The starting design is an antibody Fv modelled against a gibberellin regulated protein from flowering plants (Mesangiospermae). Its heavy chain (HC) meets the target's C-terminal loops and an adjoining helix, while its light chain (LC) lies along that same helix. All structures and binding effects described here are computed, however plausible, and none has been measured.

Target: MLSEKAKELENPSGPIHKEGGEGSLTIGQCPAACNVRCSATSHKKPCLFYCNYCCNKCLCVPSGTYGHKEECPCYNNWKTQEGGPKCP

Starting design: VH: QVQLVQSGAEVKKPGASVKLSCKASGFIFTNSVISWVRQAPGQGLEWMGEILIPVGRTNYAQKFQGRVTITADTSTSTAYMELSSLRSEDTAVYYCAREESPDYDDSGDYEPSLTPSWGQGTLVTVSS VL: DIQMTQSPSSLSASVGDKVTITCHASQGISDILAWYQQKPGKAPKPLIYAADNLESGVPSRFSGGGSGADYTLTISSLQPEDFATYYCQQLLGVSSTFGQGTKVEIK

A model of the two together, with the target as the first chain:
Amino acid sequence: MLSEKAKELENPSGPIHKEGGEGSLTIGQCPAACNVRCSATSHKKPCLFYCNYCCNKCLCVPSGTYGHKEECPCYNNWKTQEGGPKCP
Amino acid sequence: QVQLVQSGAEVKKPGASVKLSCKASGFIFTNSVISWVRQAPGQGLEWMGEILIPVGRTNYAQKFQGRVTITADTSTSTAYMELSSLRSEDTAVYYCAREESPDYDDSGDYEPSLTPSWGQGTLVTVSS
Amino acid sequence: DIQMTQSPSSLSASVGDKVTITCHASQGISDILAWYQQKPGKAPKPLIYAADNLESGVPSRFSGGGSGADYTLTISSLQPEDFATYYCQQLLGVSSTFGQGTKVEIK
């Protein structure tokens, strides 16, 4: 059962994407958030590795299994040496 | 060729500050994480902090919070570490290191890799 | 900070011996762990990334293992050039940390 504070935030106008934004997670919440984020890929090991690495630095994981990276600018802006995304 | 070339040895008195540099070449500096690690004589490695250049953030080891400042100058591809209020126990070799990440291969897989490339080290001696 | 406890602190071994070094993290670190070899007067040399992946050019006698909070570095048949100090490093946390090191000596 949700706390009364969390319950109020879930109702107003639809999905609460913005409540899951930058800095919204504790480090202890990163494994669960990354399990969700990586739930749709067949390449689970590398997805979990980079997701947890990025989450522990950014304290944010984009919602869903794909996209929505604008919710997490720290996570979204991280690039590899080839210019592709670092964080899944 | 990836290189991290550090500034030269320093001798400081207790209470002073030191600012070390780490000049990077052979990789895209703006996509990199640069960390600083020290090693006192006969002792182990001690992580001090990092700058996540792509995202403009710094993280510091709790022990050094308040005394260490890590910065980067993207125009010169140079990272800096400044340690203030020096004491004799700050005598150490200071390393900068770059975290490496492989590119995506043709299959589109992420390859796990967080291996640093290390600078040559800079000796800082703190003595009266 | 995540604490890394490395054991043993030192060991003596003969050429050809199997050597195992362990690191225990104060919490799970999701395989975000590296191993390094360091010889006197040199910067640390990367050996293993992501707990069990050998760096390029590292001999196959080195291997990494473990998961969760407990990790190992194994040298299957110790060679003369393997006498060095070995470190683990966790890279998961906001602050990274090293184990205290394991000095491997010939005997």
């Amino acid at each position: 059962m949700l706390s009364e504070k969390a319950k109020e935030l879930e109702n107003p106008s639809g999905p609460i994407h913005k409540e899951g934004g930058e800095g919204s997670l504790t480090i202890g919440q990163c494994p669960a958030a990354c399990n969700v984020r990586c739930s749709a890929t067949s390449h689970k090991k590398p997805c979990l590795f980079y997701c947890n690495y990025c989450c522990n630095k950014c304290l944010c994981v984009p919602s869903g299994t794909y996209g929505h990276k604008e919710e997490c600018p720290c996570y979204n802006n991280w690039k590899t040496q080839e210019g592709g995304p670092k964080c899944p | 060729q990836v290189q991290l070339v550090q500034s030269g040895a320093e001798v400081k008195k207790p209470g002073a500050s030191v600012k070390l540099s780490c000049k990077a070449s052979g990789f895209i500096f703006t996509n990199s994480v640069i960390s600083w690690v020290r090693q006192a004589p006969g002792q182990g490695l001690e992580w001090m902090g990092e700058i996540l250049i792509p995202v403009g953030r710094t993280n510091y080891a709790q022990k050094f919070q308040g005394r260490v400042t890590i910065t980067a100058d993207t125009s010169t591809s140079t990272a800096y570490m400044e340690l203030s209020s020096l004491r004799s126990e700050d005598t150490a070799v200071y390393y900068c290191a770059r975290e490496e990440s492989p590119d995506y291969d043709d299959s589109g897989d992420y390859e796990p890799s967080l291996t640093p490339s290390w600078g040559q080290g800079t000796l800082v001696t703190v003595s009266s | 900070d995540i604490q890394m406890t490395q054991s043993p602190s030192s060991l003596s071994a003969s050429v050809g011996d199997k050597v195992t070094i362990t690191c225990h993290a104060s919490q799970g670190i999701s395989d975000i762990l590296a191993w390094y070899q360091q010889k006197p007067g040199k910067a640390p040399k990367p050996l293993i990334y992501a707990a069990d992946n050998l760096e390029s050019g590292v001999p196959s006698r080195f291997s990494g293992g473990g998961s969760g909070a407990d990790y190992t570095l194994t040298i299957s048949s110790l060679q003369p050039e393997d006498f060095a100090t070995y470190y683990c490093q966790q890279l998961l946390g906001v602050s990274s940390t090293f184990g205290q090191g394991t000095k491997v000596e010939i005997k």

Numbering runs sequentially along each chain rather than by an antibody scheme. Binder residues carry HC or LC, and unprefixed residues belong to the target.

## Round 1

HC F27 in CDR-H1 touches Q81, and LC L92 in CDR-L3 touches N52 and N56. What does HC F27R + LC L92P do?

Predicted binding is weaker. The arginine finds no steady partner, the proline keeps only N56, and HC I28 loses its backbone hydrogen bond to Q81. Either substitution could have disturbed its loop.

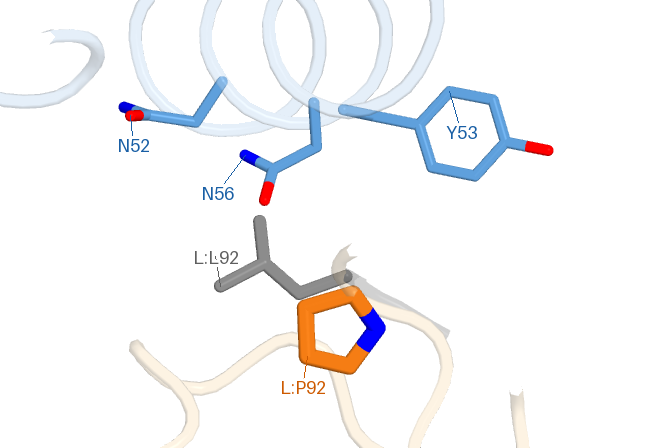
LC L92P beside N52, Y53 and N56, with the old side chain gray, the new one orange and target residues blue, as in all close-ups. These views use one predicted model apiece and draw its polar contacts as dashes; the discussion ignores those that don't recur across predictions.

## Round 2

HC D103 in CDR-H3 lies against E82, another acid. How does HC D103E compare?

It underperforms in silico. The contacts are the same, so the cause is unclear, though a longer side chain may aggravate the repulsion.

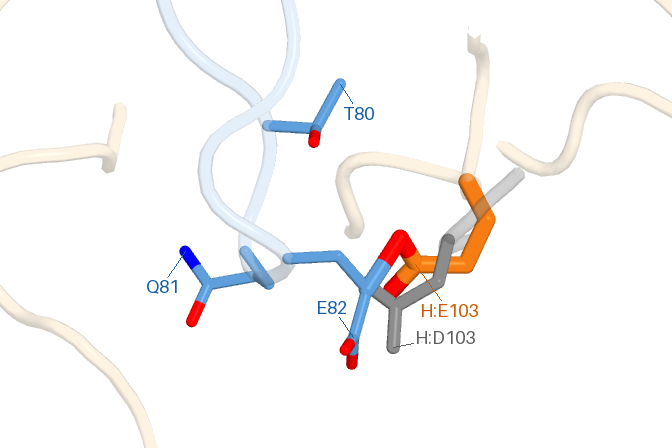
HC D103E with T80, Q81 and E82.

## Round 3

HC R57 in CDR-H2 forms a salt bridge with E22, hydrogen-bonds to the K57 backbone and touches C74. LC V94 grazes I27, N56 and K57. What follows from HC R57K + LC V94L?

Predicted binding is essentially unchanged. Lysine retains only the backbone bond, while the leucine's backbone also bonds to K57 and HC E111 pairs with K45. Gains may offset losses.

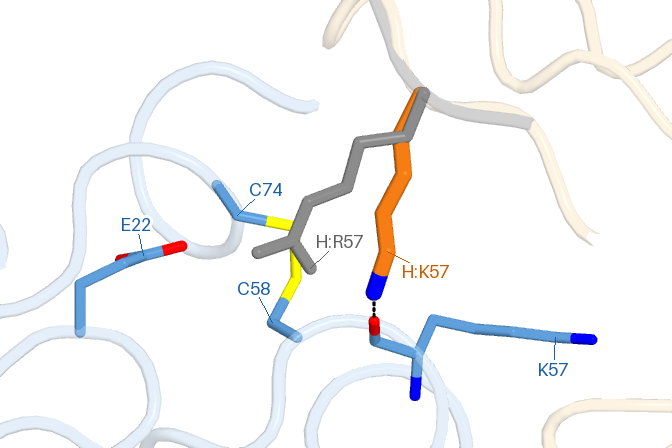
HC R57K with E22, K57, C58 and C74.

## Round 4

HC N31 touches K79 and bonds to the T80 backbone. HC Y110 rests against P46, Y50 and P88. How does HC N31D + HC Y110E fare?

Predicted affinity falls sharply, and the complex cannot be modelled reliably. Putting a charge against a patch of rings is a plausible cause, but the aspartate may contribute.

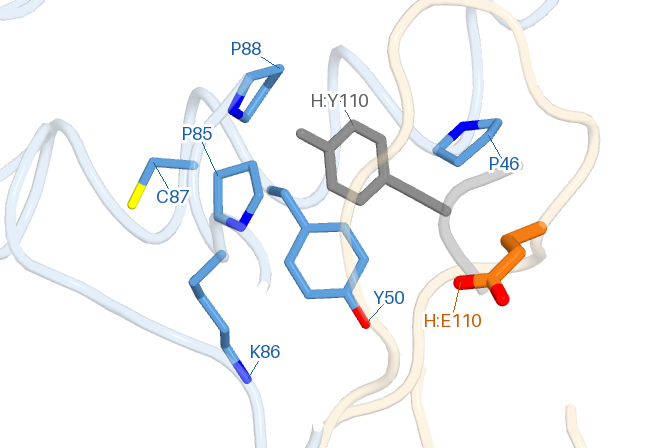
HC Y110E overlaid on the earlier pose, with P46, Y50 and P85 to P88.

## Round 5

HC S32 hydrogen-bonds to Q81, and LC D52 pairs with K45. What is the effect of HC S32K + LC D52S?

The pair is predicted to destabilize the complex greatly. Lysine only brushes Q81, serine has no lasting partner, and HC I28 loses its bond to Q81. Breaking polar contacts on both chains probably explains the drop.

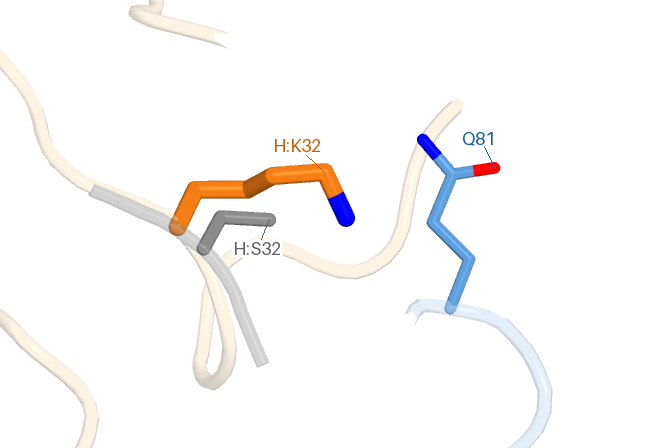
HC S32K beside Q81.

## Round 6

HC R57 reaches E22, K57 and C74, while HC Y104 touches P85. What happens with HC R57I + HC Y104F?

Predicted binding is far weaker, with no trustworthy pose. Isoleucine cannot make the side-chain hydrogen bond that lysine preserved, a likely cost, although the missing tyrosine hydroxyl could also matter.

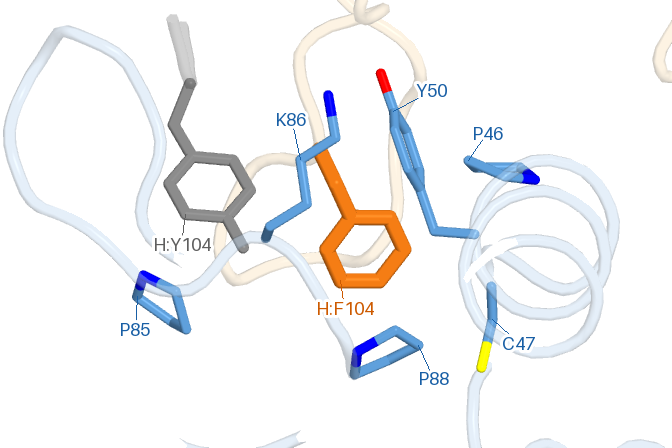
HC Y104F overlaid on the earlier pose, with P46, C47, Y50, P85, K86 and P88.

## Round 7

HC E50 in CDR-H2 forms a salt bridge with K57. What does HC E50W change?

Predicted affinity holds about level. Tryptophan lies against K57 and HC E99 takes over the salt bridge, which may compensate.

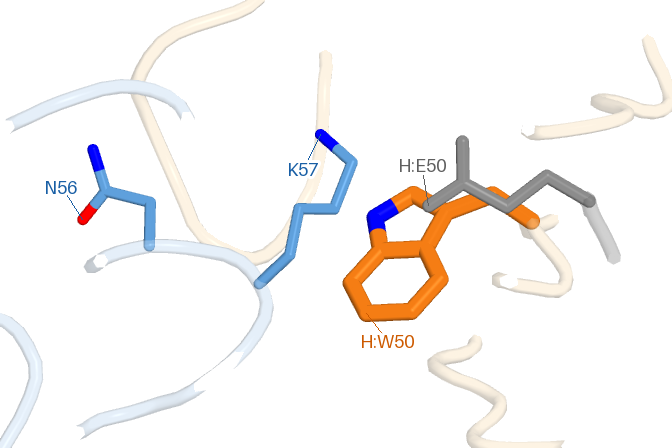
HC E50W with N56 and K57.

## Round 8

LC G93 bonds to K57 through its backbone. How does LC G93M perform?

Predicted binding is reduced. Methionine reaches I27, but the backbone bond disappears. Glycine probably permits a close approach that a larger residue prevents.

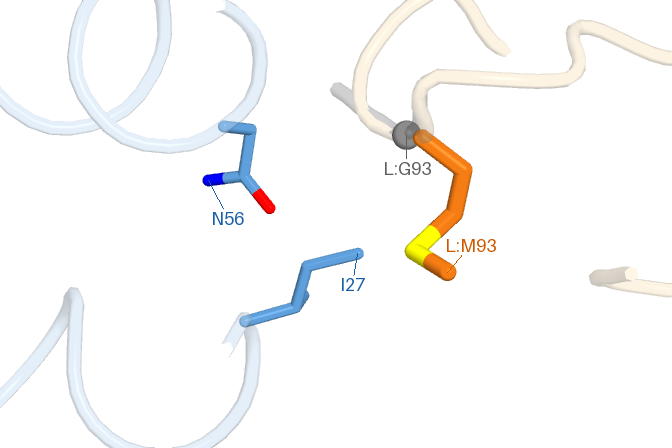
LC G93M with I27 and N56.

## Round 9

HC P54 sits against W78, near where HC R57 meets E22, K57 and C74. What comes of HC P54S + HC R57V?

The variant badly underperforms in silico, and its placement is uncertain. As in round 6, a branched nonpolar residue replaces the arginine, suggesting a need for a long, basic side chain. Losing the proline may add to the cost.

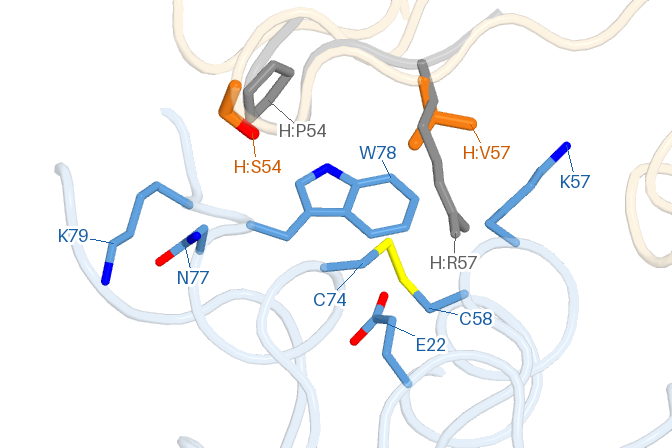
HC P54S + HC R57V with E22, K57, C58, C74, N77, W78 and K79.

## Round 10

LC S30 in CDR-L1 touches N52. What does LC S30F bring?

Predicted affinity rises, and this variant becomes the current lead. Phenylalanine keeps N52 and extends to P31, probably burying more nonpolar surface. CDR-H3 also forms new contacts with F49, Y53 and K86, so later rounds start from a somewhat different interface.

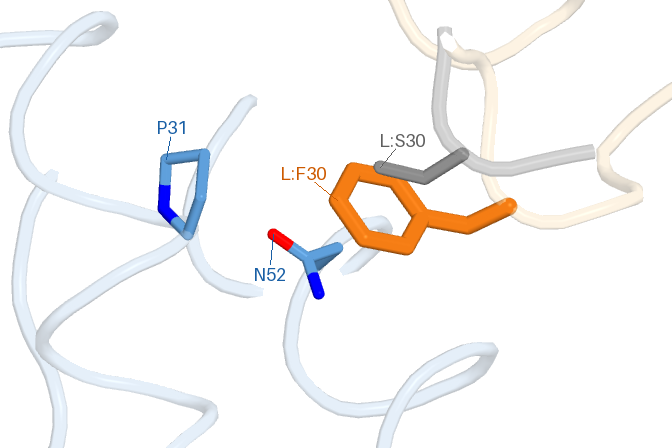
LC S30F with P31 and N52.

## Round 11

In the current lead, HC Y104 touches Y50 and P88, with a backbone bond to Y50, while LC F30 covers P31 and N52. How does HC Y104W + LC F30R compare?

Predicted binding is much weaker. Tryptophan spreads across P46, C47, Y50, K86 and P88 but loses the backbone bond. Arginine only skims P31 and N56, and LC D31 loses its salt bridge to K45. The disrupted light-chain contacts may outweigh any extra packing.

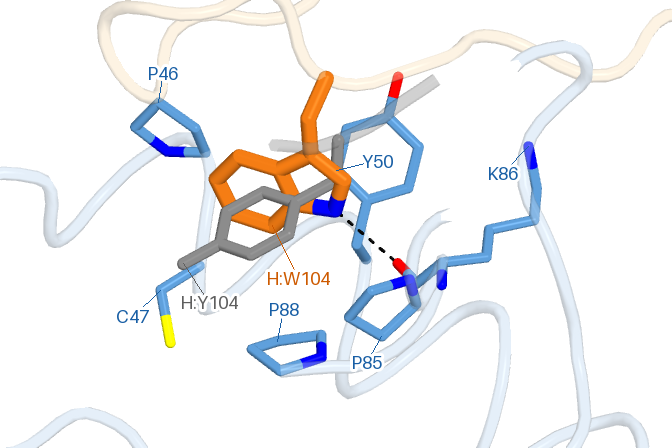
HC Y104W with P46, C47, Y50, P85, K86 and P88.

## Round 12

HC Y104 lies against Y50 and P88, whereas HC S113 has no regular partner. What does HC Y104F + HC S113R do?

Predicted binding stays much the same. Phenylalanine only grazes P85 and P88, but the arginine's backbone bonds to Y50, and HC P112 and HC L114 meet F49. The loop seems able to trade one set of contacts for another.

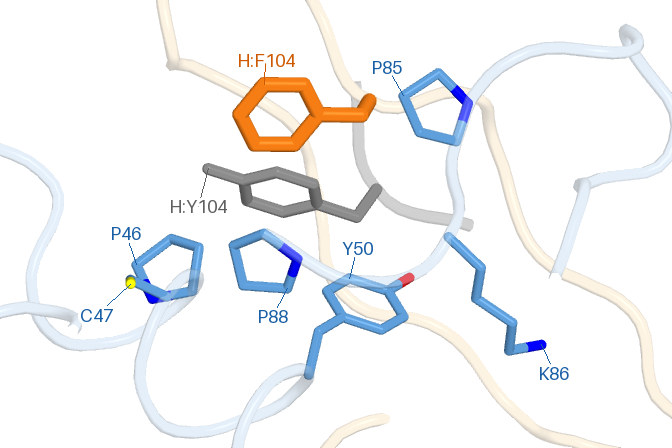
HC Y104F with P46, C47, Y50, P85, K86 and P88.

## Round 13

HC S101 touches Y53 and hydrogen-bonds to K86. What is the result of HC S101N?

Predicted affinity hardly moves. Asparagine keeps Y53 but gives up K86, suggesting that those hydrogen bonds contribute little.

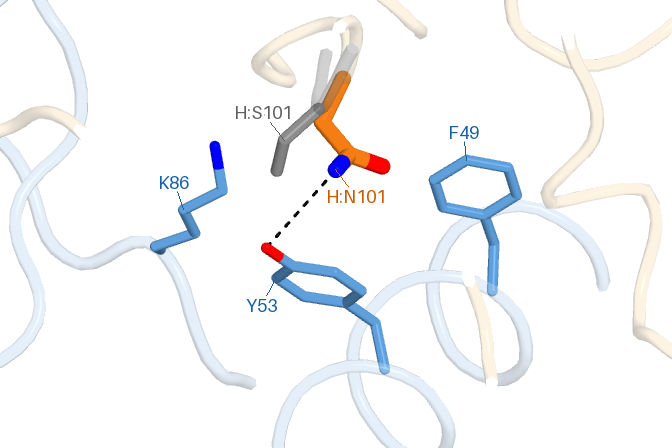
HC S101N with F49, Y53 and K86.

## Round 14

LC D31 pairs with K45 and touches F49, and LC I32 rests on F49 and Y53. How does LC D31E + LC I32R fare?

Predicted binding is severely reduced. Glutamate makes only glancing contact with K45 and F49, while arginine still meets both rings. The lost salt bridge, the charge on a hydrophobic patch, or both could be responsible.

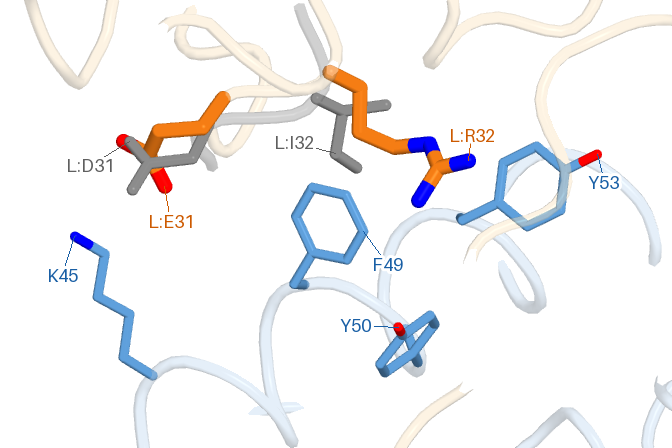
LC D31E + LC I32R with K45, F49, Y50 and Y53.

## Round 15

In the current lead, HC R57 bonds to the K57 backbone. HC D103 pairs with K86, touches T80 and makes a backbone bond to Y50. What follows from HC R57K + HC D103S?

Predicted binding is about unchanged. Lysine again preserves the bond to K57, while serine merely brushes E82 and HC D109 gains H43. The K86 salt bridge appears replaceable.

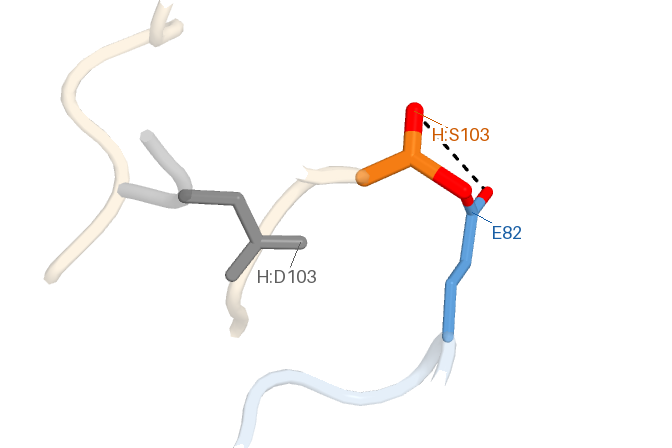
HC D103S near E82, with the old binder overlaid on the new pose.

## Round 16

HC D103 contacts Y50, T80 and K86, and LC F30 contacts P31 and N52. What happens with HC D103P + LC F30Q?

The pair is predicted to destabilize the complex. Proline touches only E82, and glutamine keeps N52 but loses P31. Removing the ring probably undoes the gain of round 10, though proline may also constrain CDR-H3.

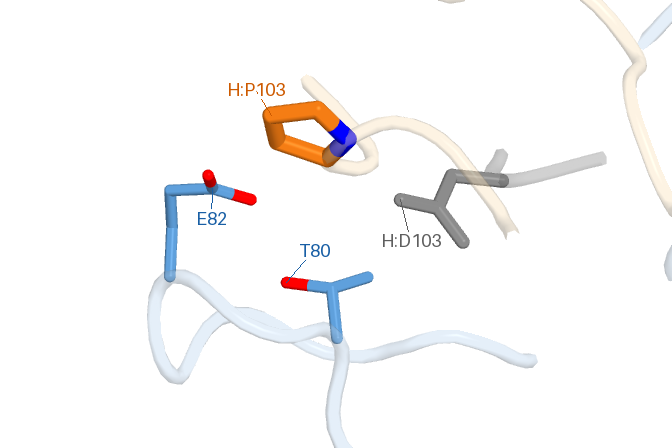
HC D103P with T80 and E82, the old binder overlaid on the new pose.

## Round 17

HC V55 touches C74, and LC V94 sits loosely near I27, N56 and K57. How does HC V55F + LC V94L perform?

It matches the current lead in silico. Phenylalanine adds N77 and W78, and leucine settles against I27, but HC P54 loses W78. The added bulk may simply displace existing contacts.

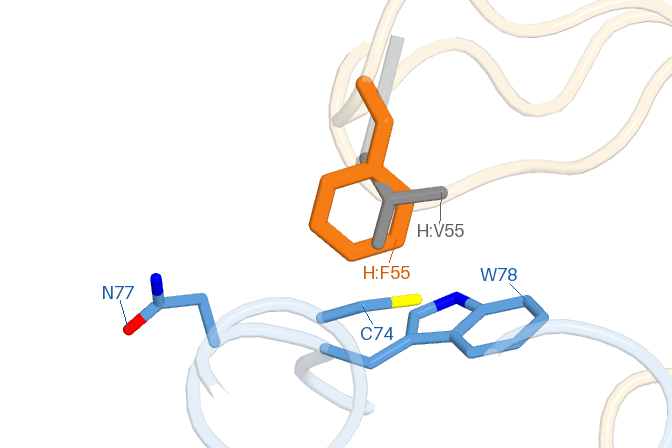
HC V55F with C74, N77 and W78.

## Round 18

HC P102 touches F49 and makes backbone bonds to Y50 and K86, while HC D103 contacts Y50, T80 and K86. What does HC P102R + HC D103G do?

Predicted binding is stronger, and both substitutions are kept. Neither new residue does more than graze the target, but HC Y104 gains P46 and C47, and HC V55 gains W78. A more flexible loop may seat the tyrosine better, although neither substitution can be credited alone.

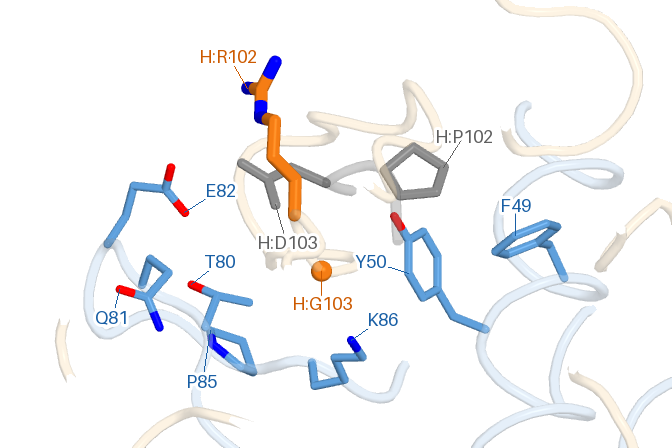
HC P102R + HC D103G with F49, Y50, T80, Q81, E82, P85 and K86.

## What this target wants

The best design combines LC S30F + HC P102R + HC D103G. Its predicted binding is far stronger than that of the starting design, and its interface is modelled with confidence.

Final design: VH: QVQLVQSGAEVKKPGASVKLSCKASGFIFTNSVISWVRQAPGQGLEWMGEILIPVGRTNYAQKFQGRVTITADTSTSTAYMELSSLRSEDTAVYYCAREESRGYDDSGDYEPSLTPSWGQGTLVTVSS VL: DIQMTQSPSSLSASVGDKVTITCHASQGIFDILAWYQQKPGKAPKPLIYAADNLESGVPSRFSGGGSGADYTLTISSLQPEDFATYYCQQLLGVSSTFGQGTKVEIK

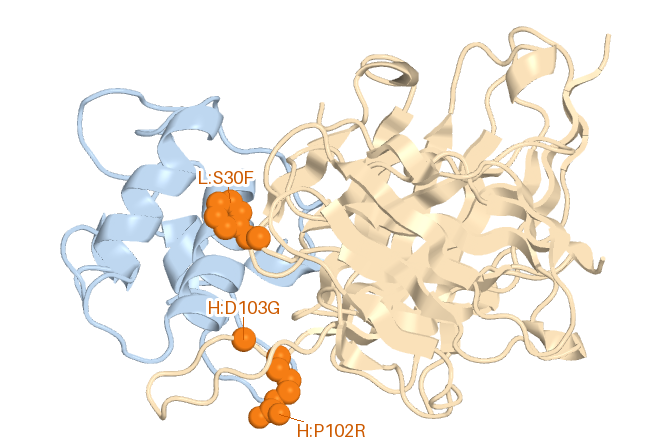
The final complex, with the target pale blue, the binder pale orange and side chains that differ from the start as orange spheres.

On the light chain, the predictions favor an aromatic ring at LC 30 over P31 and N52, the clearest single gain. They also favor aspartate at LC 31 for K45, a nonpolar residue at LC 32 for F49 and Y53, and glycine at LC 93 beside K57.

On the heavy chain, they favor small polar residues at HC 31 and HC 32 for T80 and Q81, nonpolar packing around W78, and arginine or lysine at HC 57 for the K57 backbone. In CDR-H3, the preferred arrangement has arginine and glycine preceding HC Y104, which lies among P46, C47, Y50 and P88 and hydrogen-bonds to T41, with HC Y110 also on P46.

The predictions argue against glutamate at HC 103 and methionine at LC 93. Less certainly, because these were tested only in pairs, they discourage branched nonpolar residues at HC 57, proline at LC 92 or HC 103, and charges at LC 30, LC 32, HC 32 or HC 110.